Side-chain swaps in a nanobody designed against a bacterial methyltransferase

The target was a bacterial methylated-DNA--[protein]-cysteine S-methyltransferase.

Target sequence: MKKYPPFYQKAWKACMTIPPGQTRSYKWLAARAGNPKAARAAAIAMKNNPFAPLVPCHRVIRSDGSLGGYSGPGGIKRKMRLLRKESQRKKSNQ

Starting nanobody, numbered sequentially along the chain: QVQLVESGGGLVQVGGSLRLSCVVSGSTLSGKIMGWYRQAPGKRREMVADILNKNYIEYAGSVKGRFTISRDNAKKTSYLQMNNVKPEDTGVYYCRLIPFRVYWGQGTQVTVSS

Here is the predicted structure of the unmutated complex.
């Protein structure tokens, strides 16, 4: 991790643990980053993610299960496509 | 618990029409991806259509122009309108919802007869 705030680094590292075909909430991400009350800061960290697709911010969604936003190239349409493609993957690592 | 129940499958003649429904319980639909997939015997399950809302809809090339996906969020229901059906459309049709994990319905059989 570079010279980013420790909370951002922790949020990005936690995001990297989300497997393809799964999603987690911003609240979950904030808790994994060490501050369970910082869901909005976790969302900002995902919005400002400079490491896509290595840090898979498209796998982070709202607590009610709705997609929310996606600031990467292609916007919400790309998030939809990425999640669809990942949900179609074979269980090759069984 | 989230449950998805498909209905509307059955026998349909080539060139005919059929409408599939998927009723979701245990979840709201707004802002979430609903999809329709199908599996013919001996083949992989393939995407047919995905919908986030009326502005974000994708179709498989093989069904584009013939099938229409829609949703009624108030009824927690997704629809797949199948028009001008072909023998290759035969298979088990599944609906899917993508929040935190992938939820699938049990499937509904569509059989296209000549």
């Amino acid at each position: 991790m570079k010279k980013y705030p420790p909370f951002y680094q922790k949020a990005w590292k936690a995001c990297m643990t989300i497997p393809p075909g799964q999603t987690r909430s911003y609240k979950w991400l904030a808790a994994r980053a060490g501050n369970p009350k910082a869901a909005r800061a976790a969302a900002i960290a995902m919005k400002n993610n400079p490491f896509a697709p290595l840090v898979p911010c498209h796998r982070v969604i709202r607590s009610d299960g709705s997609l929310g936003g996606y600031s990467g190239p292609g916007g919400i349409k790309r998030k939809m496509r990425l999640l669809r493609k990942e949900s179609q993957r074979k269980k090759s690592n069984q | 618990q989230v449950q998805l129940v498909e209905s509307g499958g059955g026998l349909v003649q080539v060139g005919g029409s059929l409408r599939l429904s998927c009723v979701v319980s245990g979840s709201t639909l707004s802002g979430k991806i609903m999809g329709w997939y199908r599996q013919a015997p001996g083949k992989r399950r393939e995407m047919v259509a995905d919908i986030l809302n009326k502005n974000y809809i994708e179709y498989a090339g093989s069904v584009k122009g013939r099938f229409t996906i829609s949703r009624d969020n108030a009824k927690k229901t997704s629809y797949l309108q199948m028009n001008n059906v072909k023998p290759e459309d035969t298979g088990v049709y599944y609906c899917r919802l993508i929040p935190f994990r992938v939820y699938w319905g049990q499937g509904t059989q569509v059989t296209v007869s000549s």

All structures and outcomes here were computed, and none was tested by experiment.

The first trial, I98Q in CDR3, was computed to be strongly favorable. The nanobody's Ile98 had only grazed target Gly65, Leu83 and Arg84, whereas Gln98 formed a hydrogen bond to the backbone of Leu83. A polar amide probably suited this spot better than a loosely engaged hydrocarbon. This design became the incumbent, the best so far and the basis for further swaps.

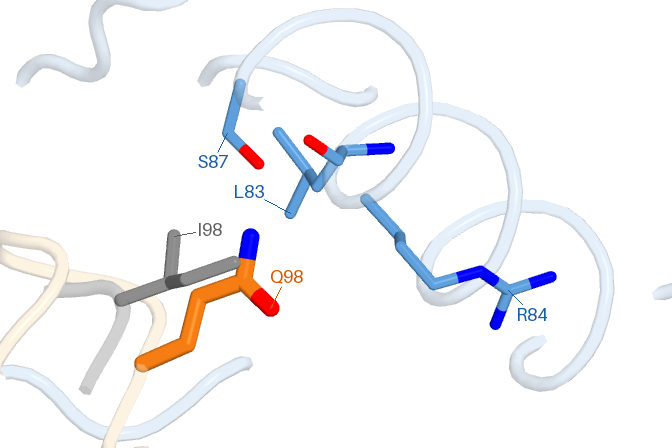
The I98Q swap, with the old side chain in gray, the new one in orange, and target Leu83, Arg84 and Ser87 in blue. Throughout, dashed lines are the polar contacts of just the one model drawn; the text goes by what most predictions agree on, which may be fewer bonds.

In the second trial, the CDR2 swap L52F was computed to be unfavorable. Leu52 had rested against target Leu67 and Met80, and Phe52 kept both while also reaching Ile76. The added contact did not help, perhaps because a rigid ring fitted this hydrophobic patch less well than leucine. The incumbent was kept.

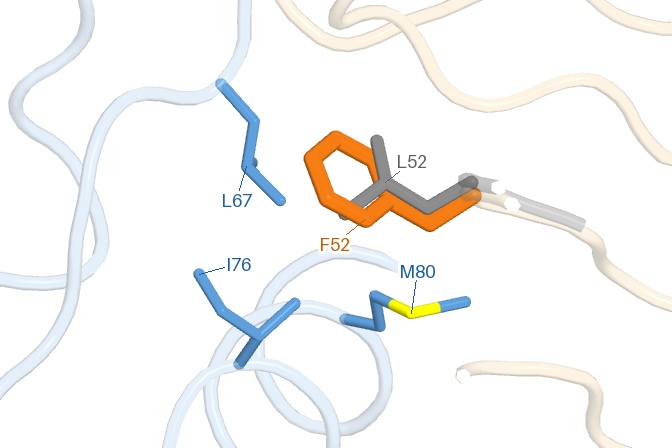
L52F beside target Leu67, Ile76 and Met80.

V102H, in CDR3, also gave an unfavorable computed result and was dropped. Val102 had brushed target Ser87, while His102 lay against it and hydrogen-bonded to the backbone of Gly21. Elsewhere, the nanobody's Leu52 and Phe100 gained contacts with target Ile76 and Gly65, respectively. These gains did not explain the decline.

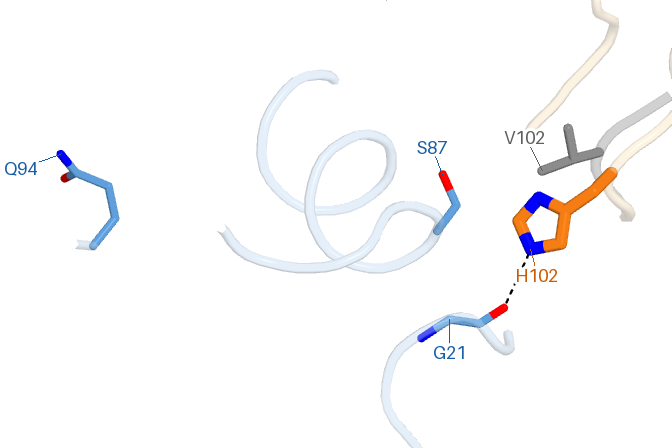
V102H with target Gly21, Ser87 and Gln94.

The fourth trial combined Y56N in CDR2 with F100D in CDR3 and was computed to be favorable. Tyr56 had contacted target Ile76, and Asn56 met both Ile76 and Lys77. Phe100 had touched target Ile61 and made a backbone hydrogen bond to Thr23, whereas Asp100 lay against Gly65. The nanobody's Leu52 also reached Ile76. Smaller polar residues may have suited this lysine- and arginine-rich target better than the aromatics, but neither swap could be credited alone. Both were carried forward.

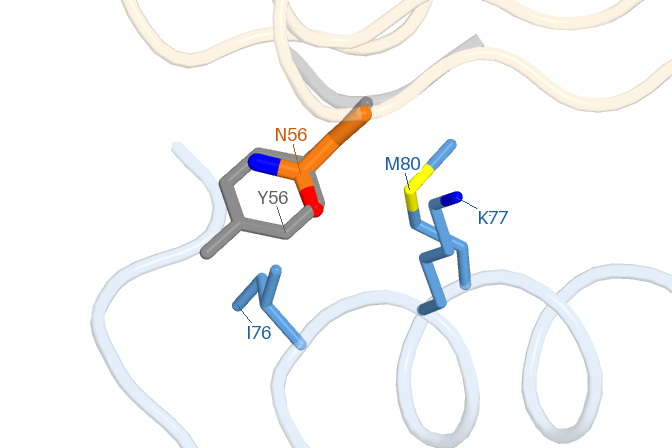
Y56N near target Ile76, Lys77 and Met80.

Shortening a CDR2 acid with E58D was computed to be neutral. Like Glu58, Asp58 formed salt bridges with target Arg81 and Arg84, although it packed less against Arg81. The backbone of nanobody Ile57 gained a hydrogen bond to target Lys77, while Asn56 lost its Lys77 contact and Gln98 its bond to Leu83. Either acid appeared able to serve the arginine pair, and the incumbent retained Glu58.

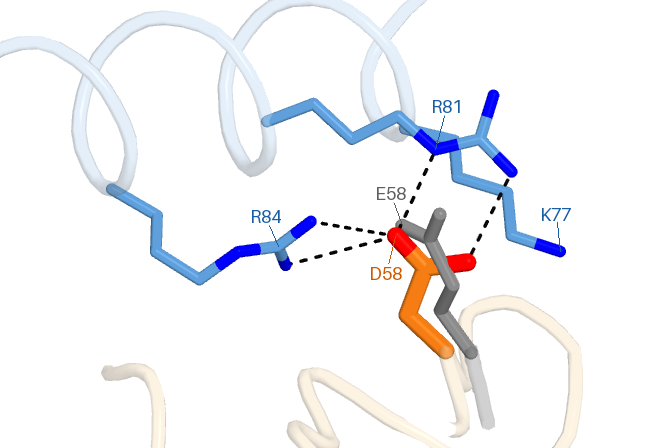
E58D facing target Lys77, Arg81 and Arg84.

Together, Q98I and P99S in CDR3 were computed to be unfavorable. Ile98 replaced the hydrogen bond to target Leu83 with simple packing. Ser99 gave up proline's contacts with target Ile61 and Leu67 and made a backbone hydrogen bond to Thr23. The nanobody's Tyr37 and Val102 gained contacts with target Gln88 and Ser87, while Asp100 left Gly65. Undoing the earlier gain at position 98 was a plausible cause, though this trial could not separate the swaps. Neither was kept.

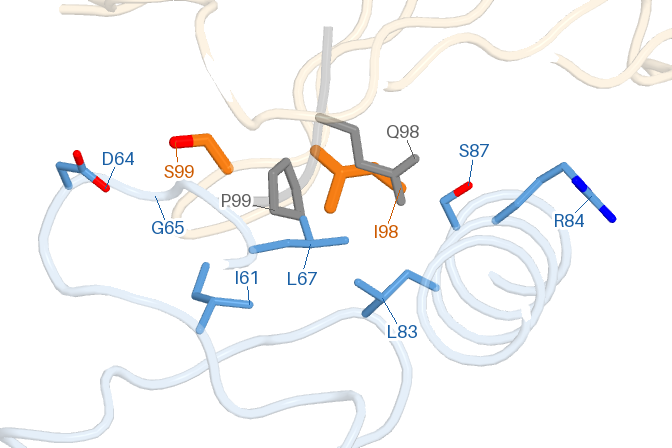
Q98I and P99S with target Ile61, Asp64, Gly65, Leu67, Leu83, Arg84 and Ser87.

The seventh trial paired I33L in CDR1 with V102T in CDR3, and the computed effect was strongly unfavorable. Leu33 touched the same target residues as Ile33, Leu67 and Met80. Thr102 made no consistent contact, where valine had only skimmed target Ser87. Such small differences did not account for so large a loss, and the pair was discarded.

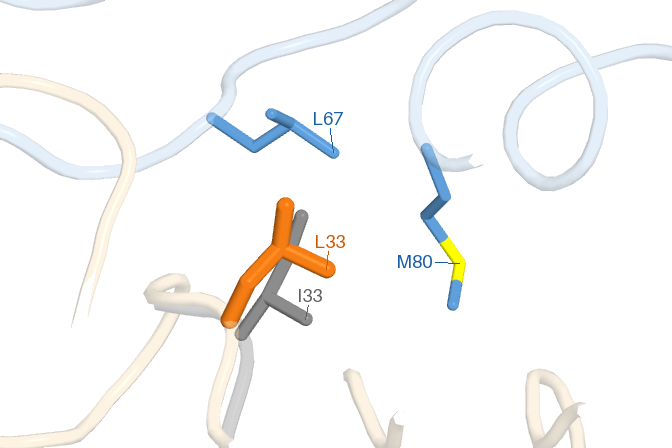
I33L against target Leu67 and Met80.

L52N was likewise computed to be strongly unfavorable. Leu52 had by then been in contact with target Leu67, Ile76 and Met80, but with Asn52 the nanobody could not be placed reliably on the target. Burying an amide against three hydrophobic side chains was probably costly, so leucine stayed.

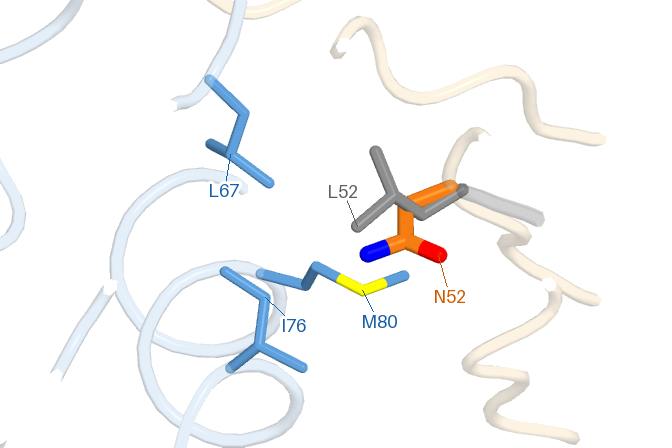
L52N at target Leu67, Ile76 and Met80.

At the neighboring CDR2 position, I51Y made no appreciable computed difference. Both side chains were at most marginally in touch with target Met80, suggesting that the position contributed little directly. Framework Tyr37 gained a contact with target Arg84, but the incumbent stood.

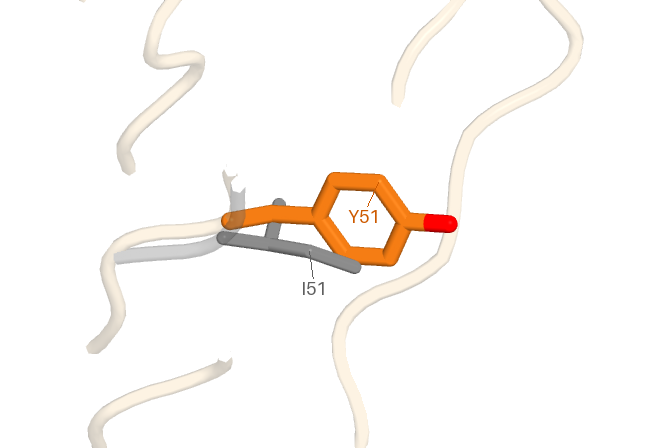
I51Y, with no target residue near enough to be drawn.

The tenth trial joined I33L and L52F and was computed to be strongly unfavorable. Ile33 and Leu52 had shared target Leu67 and Met80, and replacing both left no trustworthy model of the complex. The swaps may have spoiled a close joint fit to that patch. I33L had now appeared in two large losses, although never by itself. The incumbent was unchanged.

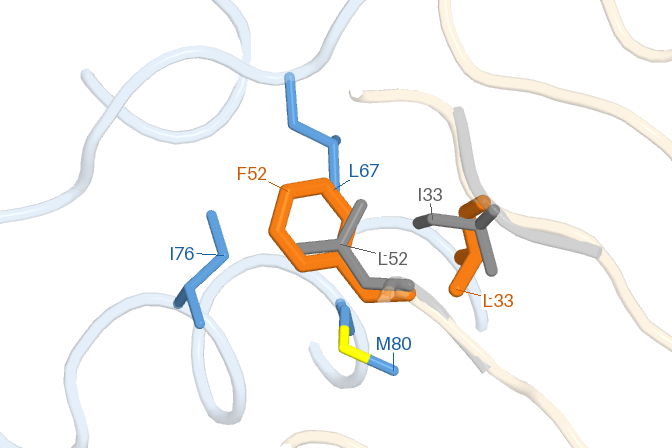
I33L and L52F around target Leu67, Ile76 and Met80.

On its own, P99S was computed to be favorable and entered the incumbent. Pro99 had leaned on target Ile61 and Leu67, whereas Ser99 only lightly approached Thr23, Ile61, Asp64 and Gly65. Framework Tyr37 gained target Arg84, while the nanobody lost the Gln98 bond to Leu83 and the Asp100 contact with Gly65. The contacts did not explain the gain, though removing proline may have let CDR3 relax. The result pointed to Q98I as the liability in the sixth trial, and suggested that glutamine's value went beyond one hydrogen bond.

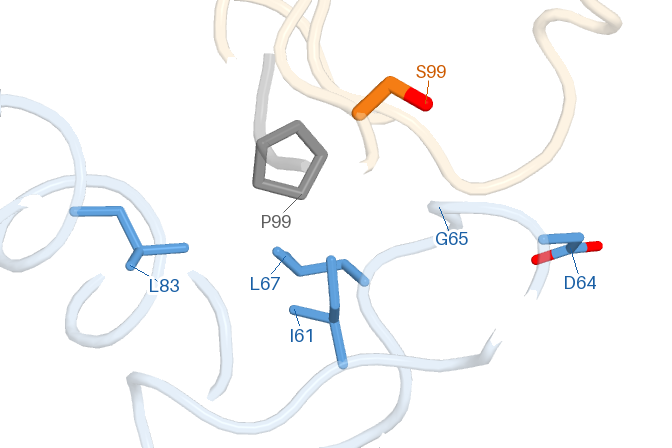
P99S with target Ile61, Asp64, Gly65, Leu67 and Leu83.

The CDR1 swap S30E was computed to be neutral and was not adopted. Serine and glutamate both lay at the fringe of target Ser66, so the added charge apparently found no partner.

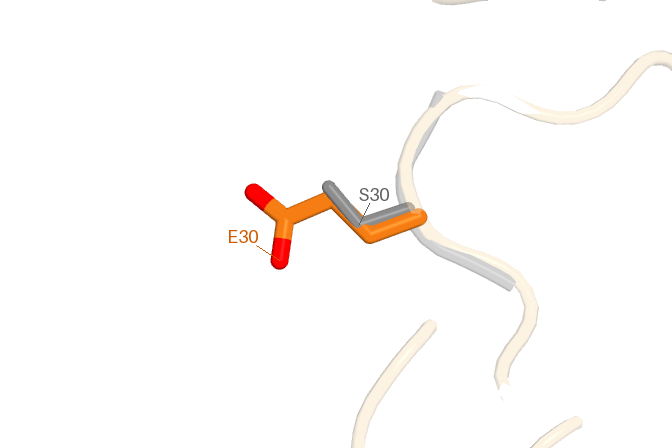
S30E, with no target residue close enough to be shown.

Combining N56V and E58M in CDR2 left the computed outcome essentially unchanged. Asn56 had contacted target Lys77, and Val56 added Ile76 and Met80. Met58 forfeited the salt bridges to target Arg81 and Arg84 but lay along Lys77, Met80 and Arg81, while nanobody Leu52 lost Ile76. New hydrophobic packing may have offset the lost charge pairs. The incumbent was retained.

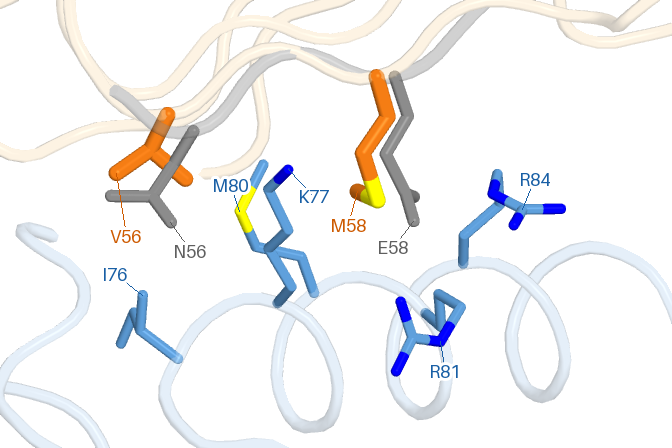
N56V and E58M with target Ile76, Lys77, Met80, Arg81 and Arg84.

For L52V, the computed effect was unfavorable. The shorter Val52 reached only target Met80, losing Leu67 and Ile76, although nanobody Asn56 picked up Ile76. With phenylalanine, asparagine and valine all faring worse, the site appeared to need both leucine's hydrophobicity and its shape. Leu52 remained.

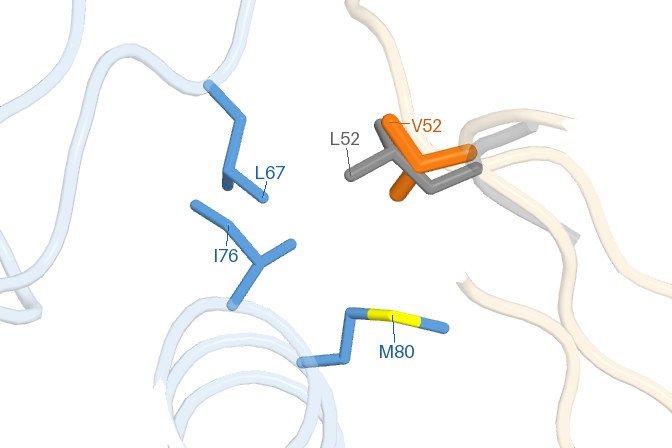
L52V near target Leu67, Ile76 and Met80.

The fifteenth trial, I51L, was computed to be neutral. Leu51, like isoleucine and tyrosine, scarcely reached target Met80, again suggesting a tolerant position. Nanobody Asn56 gained a contact with target Ile76, but the swap was not carried forward.

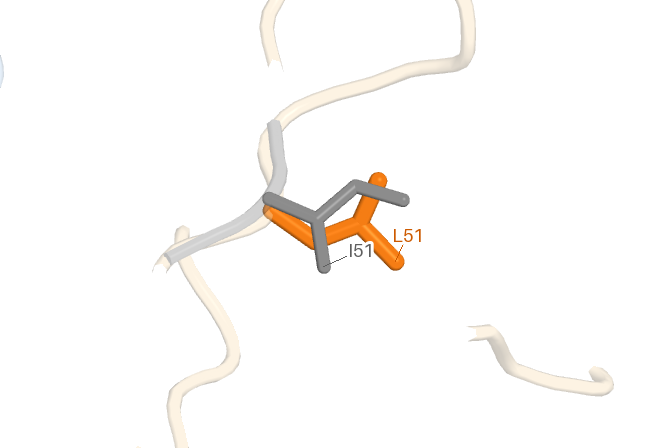
I51L, with no target residue within drawing range.

D50S in CDR2 was computed to be unfavorable. Asp50 had formed a salt bridge with target Arg84, whereas Ser50 made only a glancing contact with Met80. Losing that charge pair was the likely cause, with no new packing to compensate. The incumbent kept Asp50.

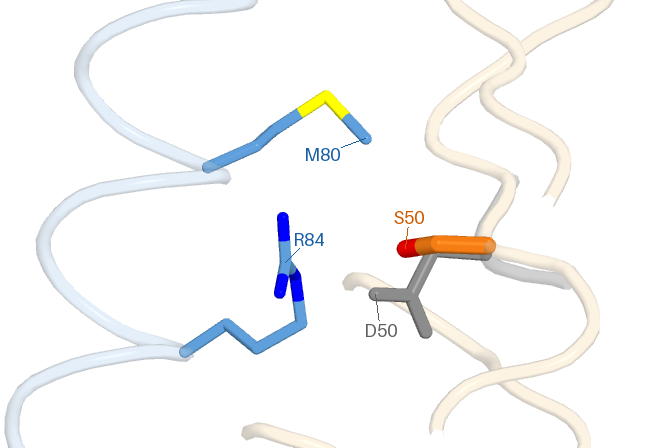
D50S beside target Met80 and Arg84.

N56D had a negligible computed effect. Asp56 maintained asparagine's contact with target Lys77 and added Ile76, but formed no salt bridge with the lysine. Placing an acid near a base was evidently not enough, and Asn56 stayed.

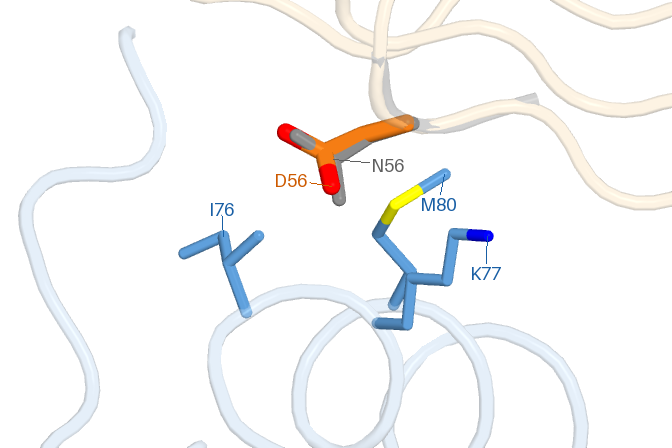
N56D with target Ile76, Lys77 and Met80.

The best design overall came from the eleventh trial and carried Y56N, I98Q, P99S and F100D. It was computed to be far more favorable than the start, and its interface was predicted with confidence.

Final nanobody: QVQLVESGGGLVQVGGSLRLSCVVSGSTLSGKIMGWYRQAPGKRREMVADILNKNNIEYAGSVKGRFTISRDNAKKTSYLQMNNVKPEDTGVYYCRLQSDRVYWGQGTQVTVSS

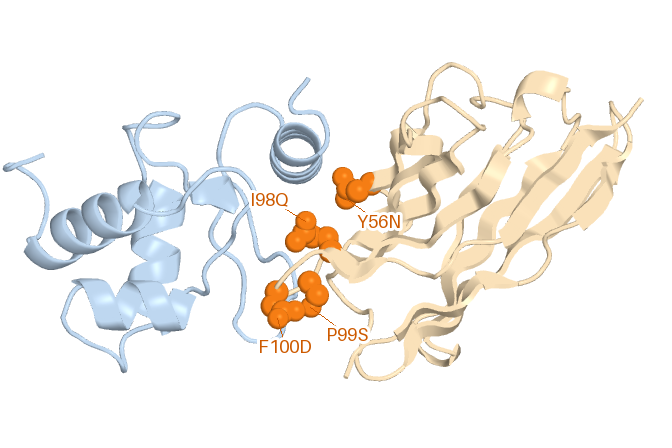
The final complex, with the target in pale blue, the nanobody in pale orange, and side chains that differ from the start as orange spheres.

Overall, the predictions favored a closely fitted aliphatic center, with the nanobody's Ile33 and Leu52 covering target Leu67 and Met80, and Leu52 extending to Ile76. Beside it, they favored an acid at nanobody position 50 to pair with target Arg84, which framework Tyr37 and Met47 also contacted. Position 58 accepted either acid opposite target Arg81 and Arg84, or methionine when accompanied by Val56. In CDR3, the preferred residues were polar: Gln98, Ser99 and Asp100, the last introduced only together with Asn56. The final model also held hydrogen bonds that no swap probed directly, from nanobody Gly31 and Lys32 to the target backbone at Leu67 and Asp64, and from Arg96 to target Ser87.

Nanobody positions 30, 51 and 56 tolerated the swaps tried. The predictions argued against a polar, shorter or aromatic residue at 52, loss of the charge at 50, isoleucine at 98, histidine at 102 and, less certainly, leucine at 33. Added contacts alone were a poor guide to predicted binding.